# Edits to a minibinder against a Halomonas GFA family protein

## The starting design

The starting design is a 66-residue minibinder modelled against a GFA family protein from Halomonas. All structures are computed, and every statement about binding rests on a prediction of the interface rather than a measurement.

Target sequence: MPIVFCHCKTCRKAHAAPFAPTAGVLRENFRWIRGEEKLSSFESSQGKLRHFCSVCGTHLVAERPSQPHVILRVATLDEDPGVKPEAHIWSSHDVSWLEYEDVPIYQEWQPNR

Starting binder sequence: GKKYYLANFLFAIIRRGGIFYIVKTEKSDKETAERLKKKLKKNEDEDFNVYLDEKGRLVIEPVKKQ

The binder's third strand runs alongside the target, with Phe20, Ile22 and Lys24 forming backbone hydrogen bonds to the target segment from Asn29 to Arg34. Binder Ile19 and Tyr21 settle into a largely hydrophobic patch around target Trp32 and Leu60. On the second strand, Leu10 to Ile13 follow the target loop containing Leu77 and Asp78. Salt bridges link binder Arg35 and Lys39 to target Glu79, and binder Glu44 and Glu46 to target Arg34.

Each mutant is made from, and compared with, the current lead, which is initially this design.

## Phe48 to Tyr

With Phe48 changed to Tyr, predicted binding appears essentially unaffected. On the binder's fourth strand, phenylalanine only grazes target Arg34, whereas tyrosine forms a hydrogen bond to it. The new bond may merely replace similar bonds to water, and the edit is not kept.

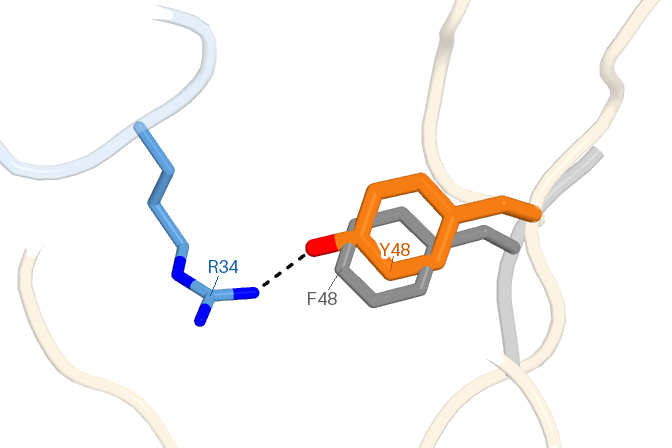
Phe48 to Tyr beside target Arg34, with the old side chain in gray, the new one in orange and the target residue in blue. In every panel, a dashed line is a polar contact in that particular model; the description keeps to bonds found in a majority of the models.

## Leu10 to Tyr

In the Leu10 to Tyr mutant, recognition of the target is predicted to be poorer. The second-strand leucine rests against target Met1, Leu77 and Pro81, and the mutant cannot be placed reliably. A larger ring with a polar tip may fit this nonpolar site less well. Leucine stays.

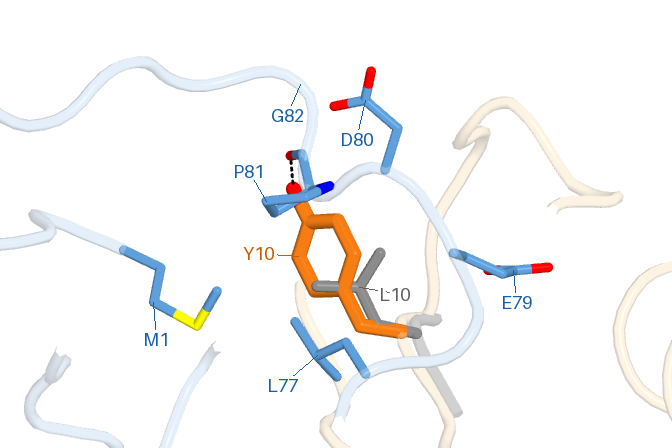
Leu10 to Tyr near target Met1, Leu77, Glu79 and Pro81.

## Leu10 to Gln and Glu46 to Lys

Introducing Leu10 to Gln together with Glu46 to Lys decreases predicted affinity. The mutant's position on the target is uncertain. Glutamine, like tyrosine, brings a polar group to leucine's nonpolar site, while lysine reverses a loop charge that pairs with target Arg34. Either could be responsible, and neither is kept.

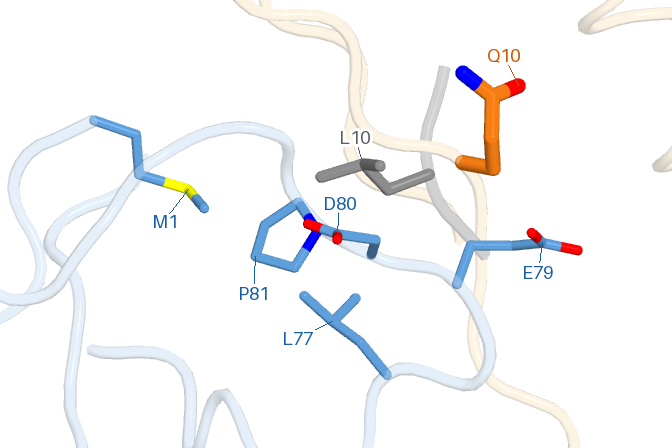
Leu10 to Gln near target Met1, Leu77 and Pro81.

## Lys24 to Asn and Thr32 to Ser

With Lys24 to Asn and Thr32 to Ser, the modelled association is stronger than in the current lead. Asparagine preserves the third strand's backbone hydrogen bond to target Asn29 but loses lysine's packing there. Binder position 32, in the first helix, has no persistent target contact before or after. Binder Leu10 also loses contact with target Met1, as does binder Val23 with target Phe30. These changes do not explain the gain, and neither edit can be credited alone. Both are carried forward.

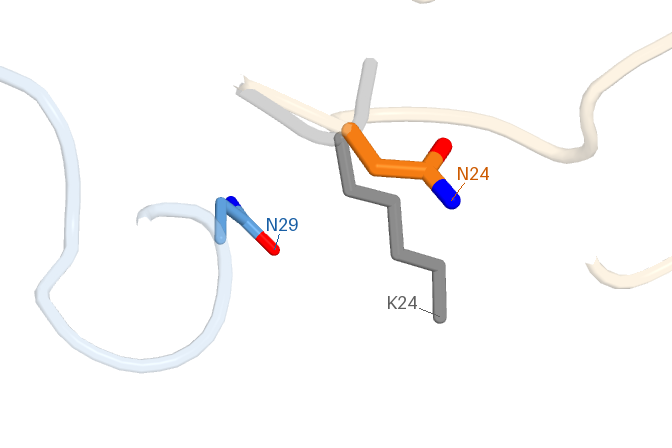
Lys24 to Asn beside target Asn29.

## Lys39 to Trp

The Lys39 to Trp mutant registers a large fall in predicted affinity. This helix lysine now only brushes target Asp78, and no dependable arrangement emerges for the mutant. So light a contact explains little, although exchanging a positive charge for a bulky ring near an acidic loop is plausibly unfavorable. The edit is dropped.

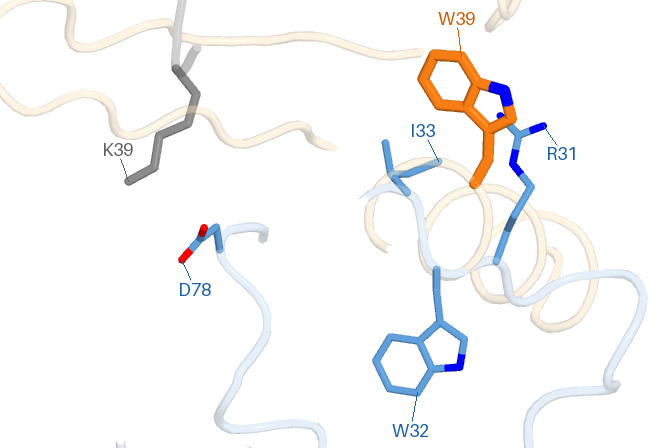
The Lys39 to Trp mutant laid onto the earlier design's pose, with target Arg31, Trp32, Ile33 and Asp78.

## Ile60 to Leu

With binder Ile60 changed to Leu, predicted binding appears greatly enhanced. On the fifth strand, isoleucine lies against target Ile33, which leucine hardly reaches. Elsewhere, binder Tyr4, Val23 and Asn24 gain packing against target Ile33, Phe30 and Asn29, respectively, while binder Ile22 loses its packing against target Arg31. Moving the side chain's branch point may let the neighboring strands seat better. This mutant becomes the current lead.

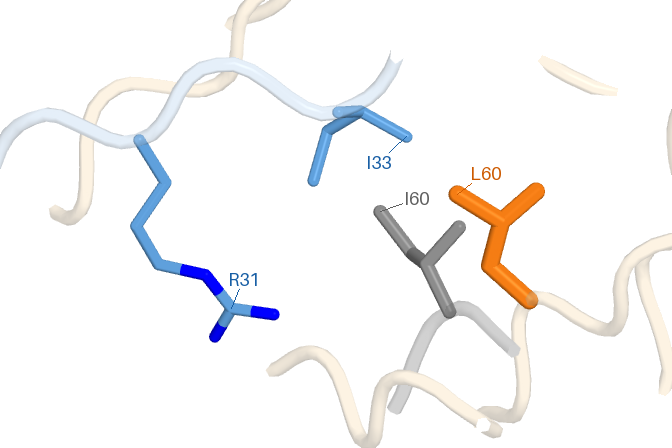
Ile60 to Leu near target Arg31 and Ile33.

## Lys39 to Trp in the Leu60 background

When Lys39 to Trp is made in the new lead, predicted recognition is far poorer. Here lysine forms a salt bridge with target Asp78, whereas tryptophan finds no lasting partner. Binder Arg16 and Leu40 gain contacts, but binder Tyr4, Leu10 and Ala12 lose theirs with target Ile33, Glu79 and Leu77, respectively. The results in both backgrounds suggest that lysine helps hold the binder against the acidic loop, and it stays.

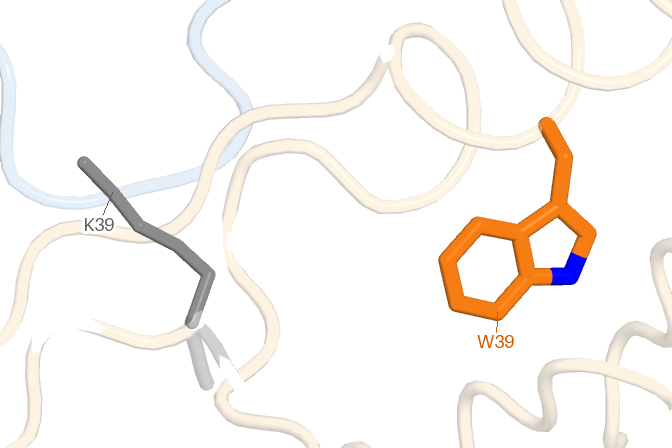
Lys39 to Trp with the old binder laid onto the new pose and no target residue close enough to draw.

## Phe20 to Tyr and Tyr21 to Ile

Introducing Phe20 to Tyr with Tyr21 to Ile sharply decreases predicted affinity. In the lead's third strand, Phe20 lies against target Ile33 and Arg34. Tyr21 contacts target Phe30, Trp32, Leu60, Leu72 and Leu77 and hydrogen-bonds to target Thr76. The mutant has no well-defined binding mode. Isoleucine lacks tyrosine's reach and hydroxyl, a plausible cause, but its effect cannot be separated from that of Tyr20. Both edits are discarded.

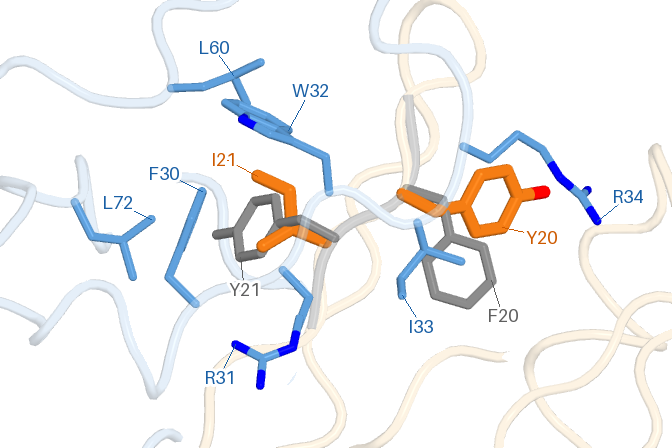
Phe20 to Tyr and Tyr21 to Ile among target Phe30 to Arg34, Leu60 and Leu72.

## Leu10 to Pro and Phe11 to Val

With Leu10 to Pro and Phe11 to Val, the modelled association is far weaker than in the current lead. There, Leu10 meets target Leu77, Glu79 and Pro81, and Phe11 both packs against and hydrogen-bonds to target Asp78 and Glu79. The mutant's contacts are unresolved. Proline could distort the second strand, and valine offers less surface than a ring. Neither edit is tested alone, and neither is kept.

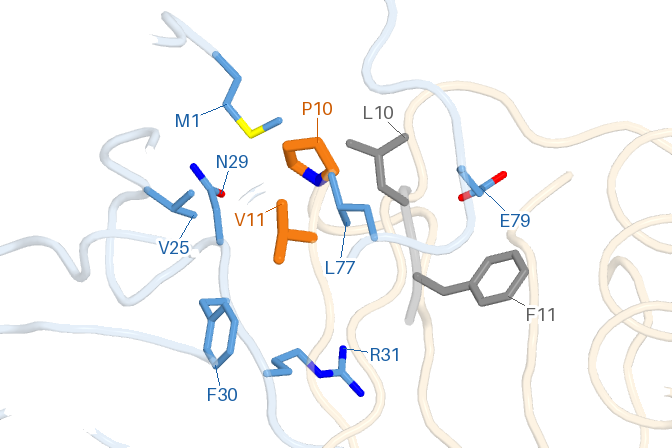
The Leu10 to Pro and Phe11 to Val mutant laid onto the earlier pose, with target residues including Met1, Leu77 and Glu79.

## Asp45 to Asn

For Asp45 to Asn, computed affinity is down by a large margin. In the current lead, this loop aspartate forms a salt bridge with target Arg34, while asparagine makes no consistent contact. Other losses include binder Phe48's packing against that arginine and binder Ser32's hydrogen bond to target Glu79. Since the edit changes size very little, the charge probably matters. Aspartate stays.

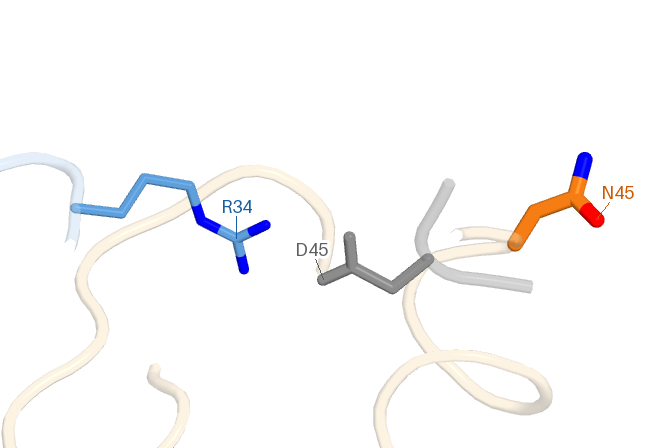
Asp45 to Asn beside target Arg34.

## Gly17 to Asp

With Gly17 changed to Asp, predicted binding appears greatly diminished. The loop glycine makes a backbone hydrogen bond to target Lys38, and the mutant cannot be positioned with confidence. Although aspartate might seem to suit a nearby lysine, the turn may need glycine's small size or unusual backbone angles. The lead is unchanged.

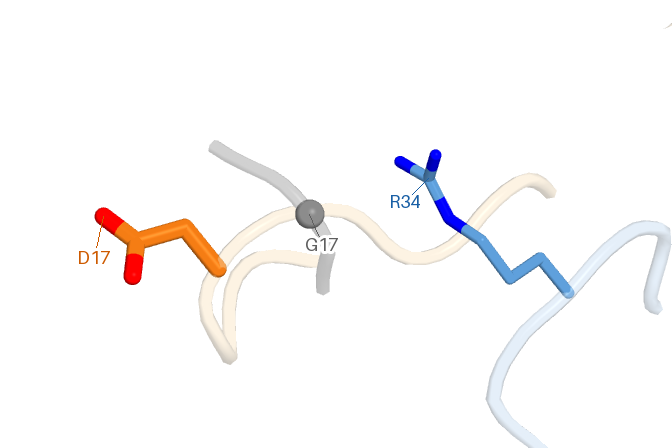
The Gly17 to Asp mutant laid onto the earlier pose, beside target Arg34.

## Pro62 to Glu

In the Pro62 to Glu mutant, predicted recognition is better. Neither residue at this fifth-strand position holds a target contact. Binder Leu60 now packs against target Ile33, and binder Asp29 is no longer close to the like charge of target Glu79, although Gly17's hydrogen bond to target Lys38 is lost. The benefit seems indirect, perhaps because removing proline relaxes the strand. The edit is carried forward.

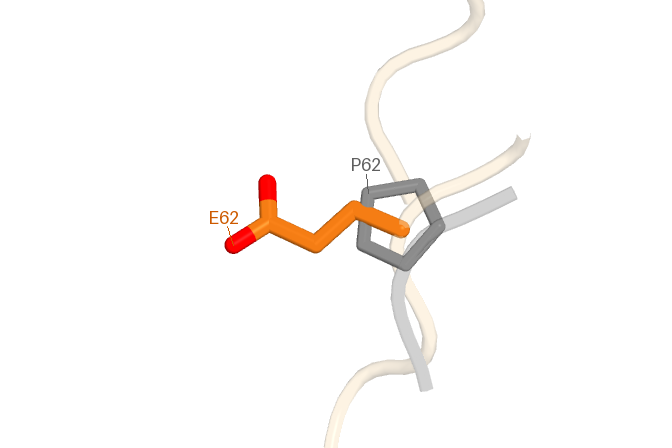
Pro62 to Glu, with no target residue near enough to draw.

## Val23 to Glu

Introducing Val23 to Glu greatly decreases predicted affinity. The third-strand valine nestles against target Val25 and Phe30, and no reliable complex emerges with glutamate. Burying a charge against these nonpolar side chains would probably be costly. Valine is retained.

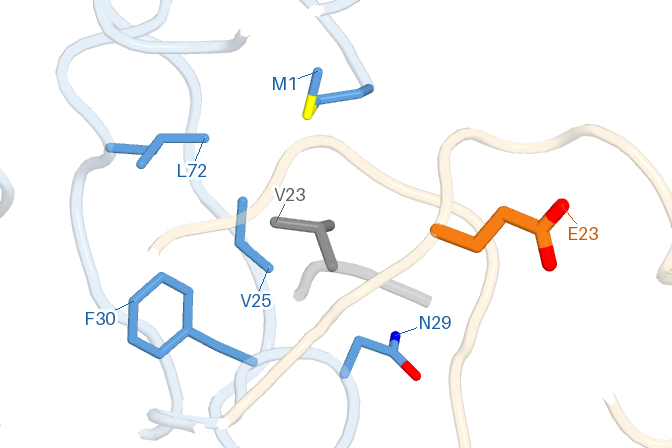
The Val23 to Glu mutant laid onto the earlier pose, near target Val25, Phe30 and Leu72.

## Phe48 to Glu

In the Phe48 to Glu mutant, the modelled association is much weaker than in the current lead. The phenylalanine now lies against target Ile33 and Arg34, and where the mutant sits is unclear. Since tyrosine is tolerated in the starting design, this position seems to favor a ring over a charge complementary to the arginine. The edit is dropped.

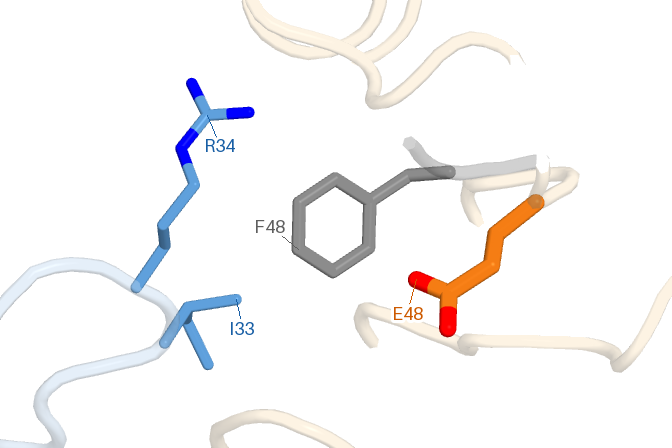
The Phe48 to Glu mutant laid onto the earlier pose, beside target Ile33 and Arg34.

## Phe11 to Arg

Phe11 to Arg registers a steep drop in computed affinity. Phenylalanine lies along target Asp78 and Glu79, and the mutant yields no trustworthy placement. Arginine would complement their charges, so the result suggests that ring packing, or its support of the second strand, matters more here. Phenylalanine stays.

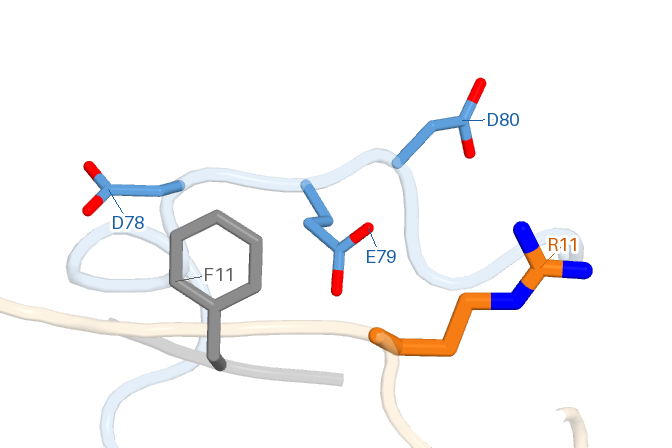
The Phe11 to Arg mutant laid onto the earlier pose, beside target Asp78, Glu79 and Asp80.

## Gly17 to Ala

With Gly17 changed to Ala, predicted binding appears severely diminished. Glycine now only skims target Arg34 and Lys38, and the mutant's binding geometry is undetermined. With both alanine and aspartate disfavored, loop shape or crowding is a likelier explanation than charge. Glycine is kept.

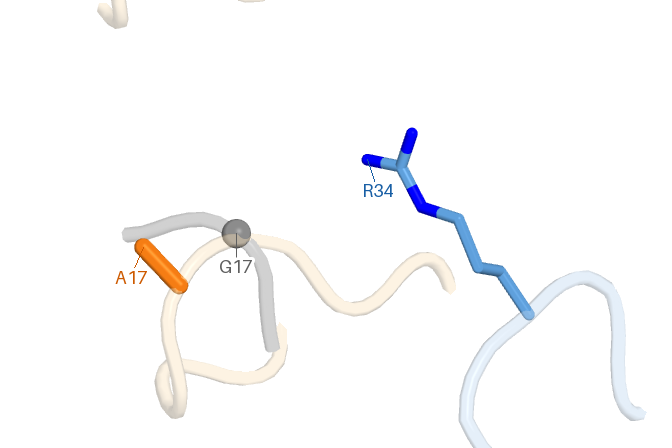
Gly17 to Ala beside target Arg34.

## The final design

The best design overall carries Lys24 to Asn, Thr32 to Ser, Ile60 to Leu and Pro62 to Glu. It is predicted to bind far better than the starting design, and its interface is modelled with confidence.

Final binder sequence: GKKYYLANFLFAIIRRGGIFYIVNTEKSDKESAERLKKKLKKNEDEDFNVYLDEKGRLVLEEVKKQ

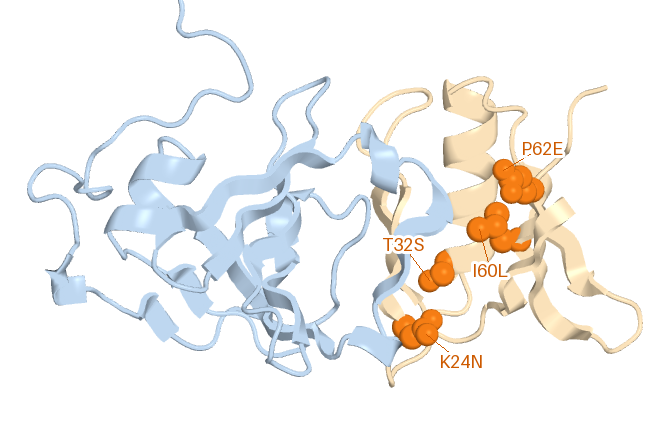
The whole final complex, with the target in pale blue, the binder in pale orange and side chains that differ from the start as orange spheres.

## What the target wants from a binder

The predictions favor a binder strand, positions 20 to 24, paired with the target backbone from Asn29 to Arg34. Binder Ile19, Tyr21 and Val23 cover the adjoining hydrophobic surface, while binder Tyr4, Phe20, Ile22, Phe48 and Leu60 gather around target Ile33. Leucine is preferred to isoleucine at binder position 60, and an aromatic ring suits position 48.

Along the target's acidic loop, the favored binder has a nonpolar Leu10, an aromatic Phe11 and positive charges at positions 35 and 39, though only the latter charge is tested. Target Arg34 is best met by an acidic binder loop, notably Asp45.

The predictions argue against adding a side chain at binder Gly17, placing charges at packing positions 11, 23 and 48, or removing the charges of Lys39 and Asp45. The predicted gains come from edits at or beyond the edge of the interface that leave its hydrophobic center in place.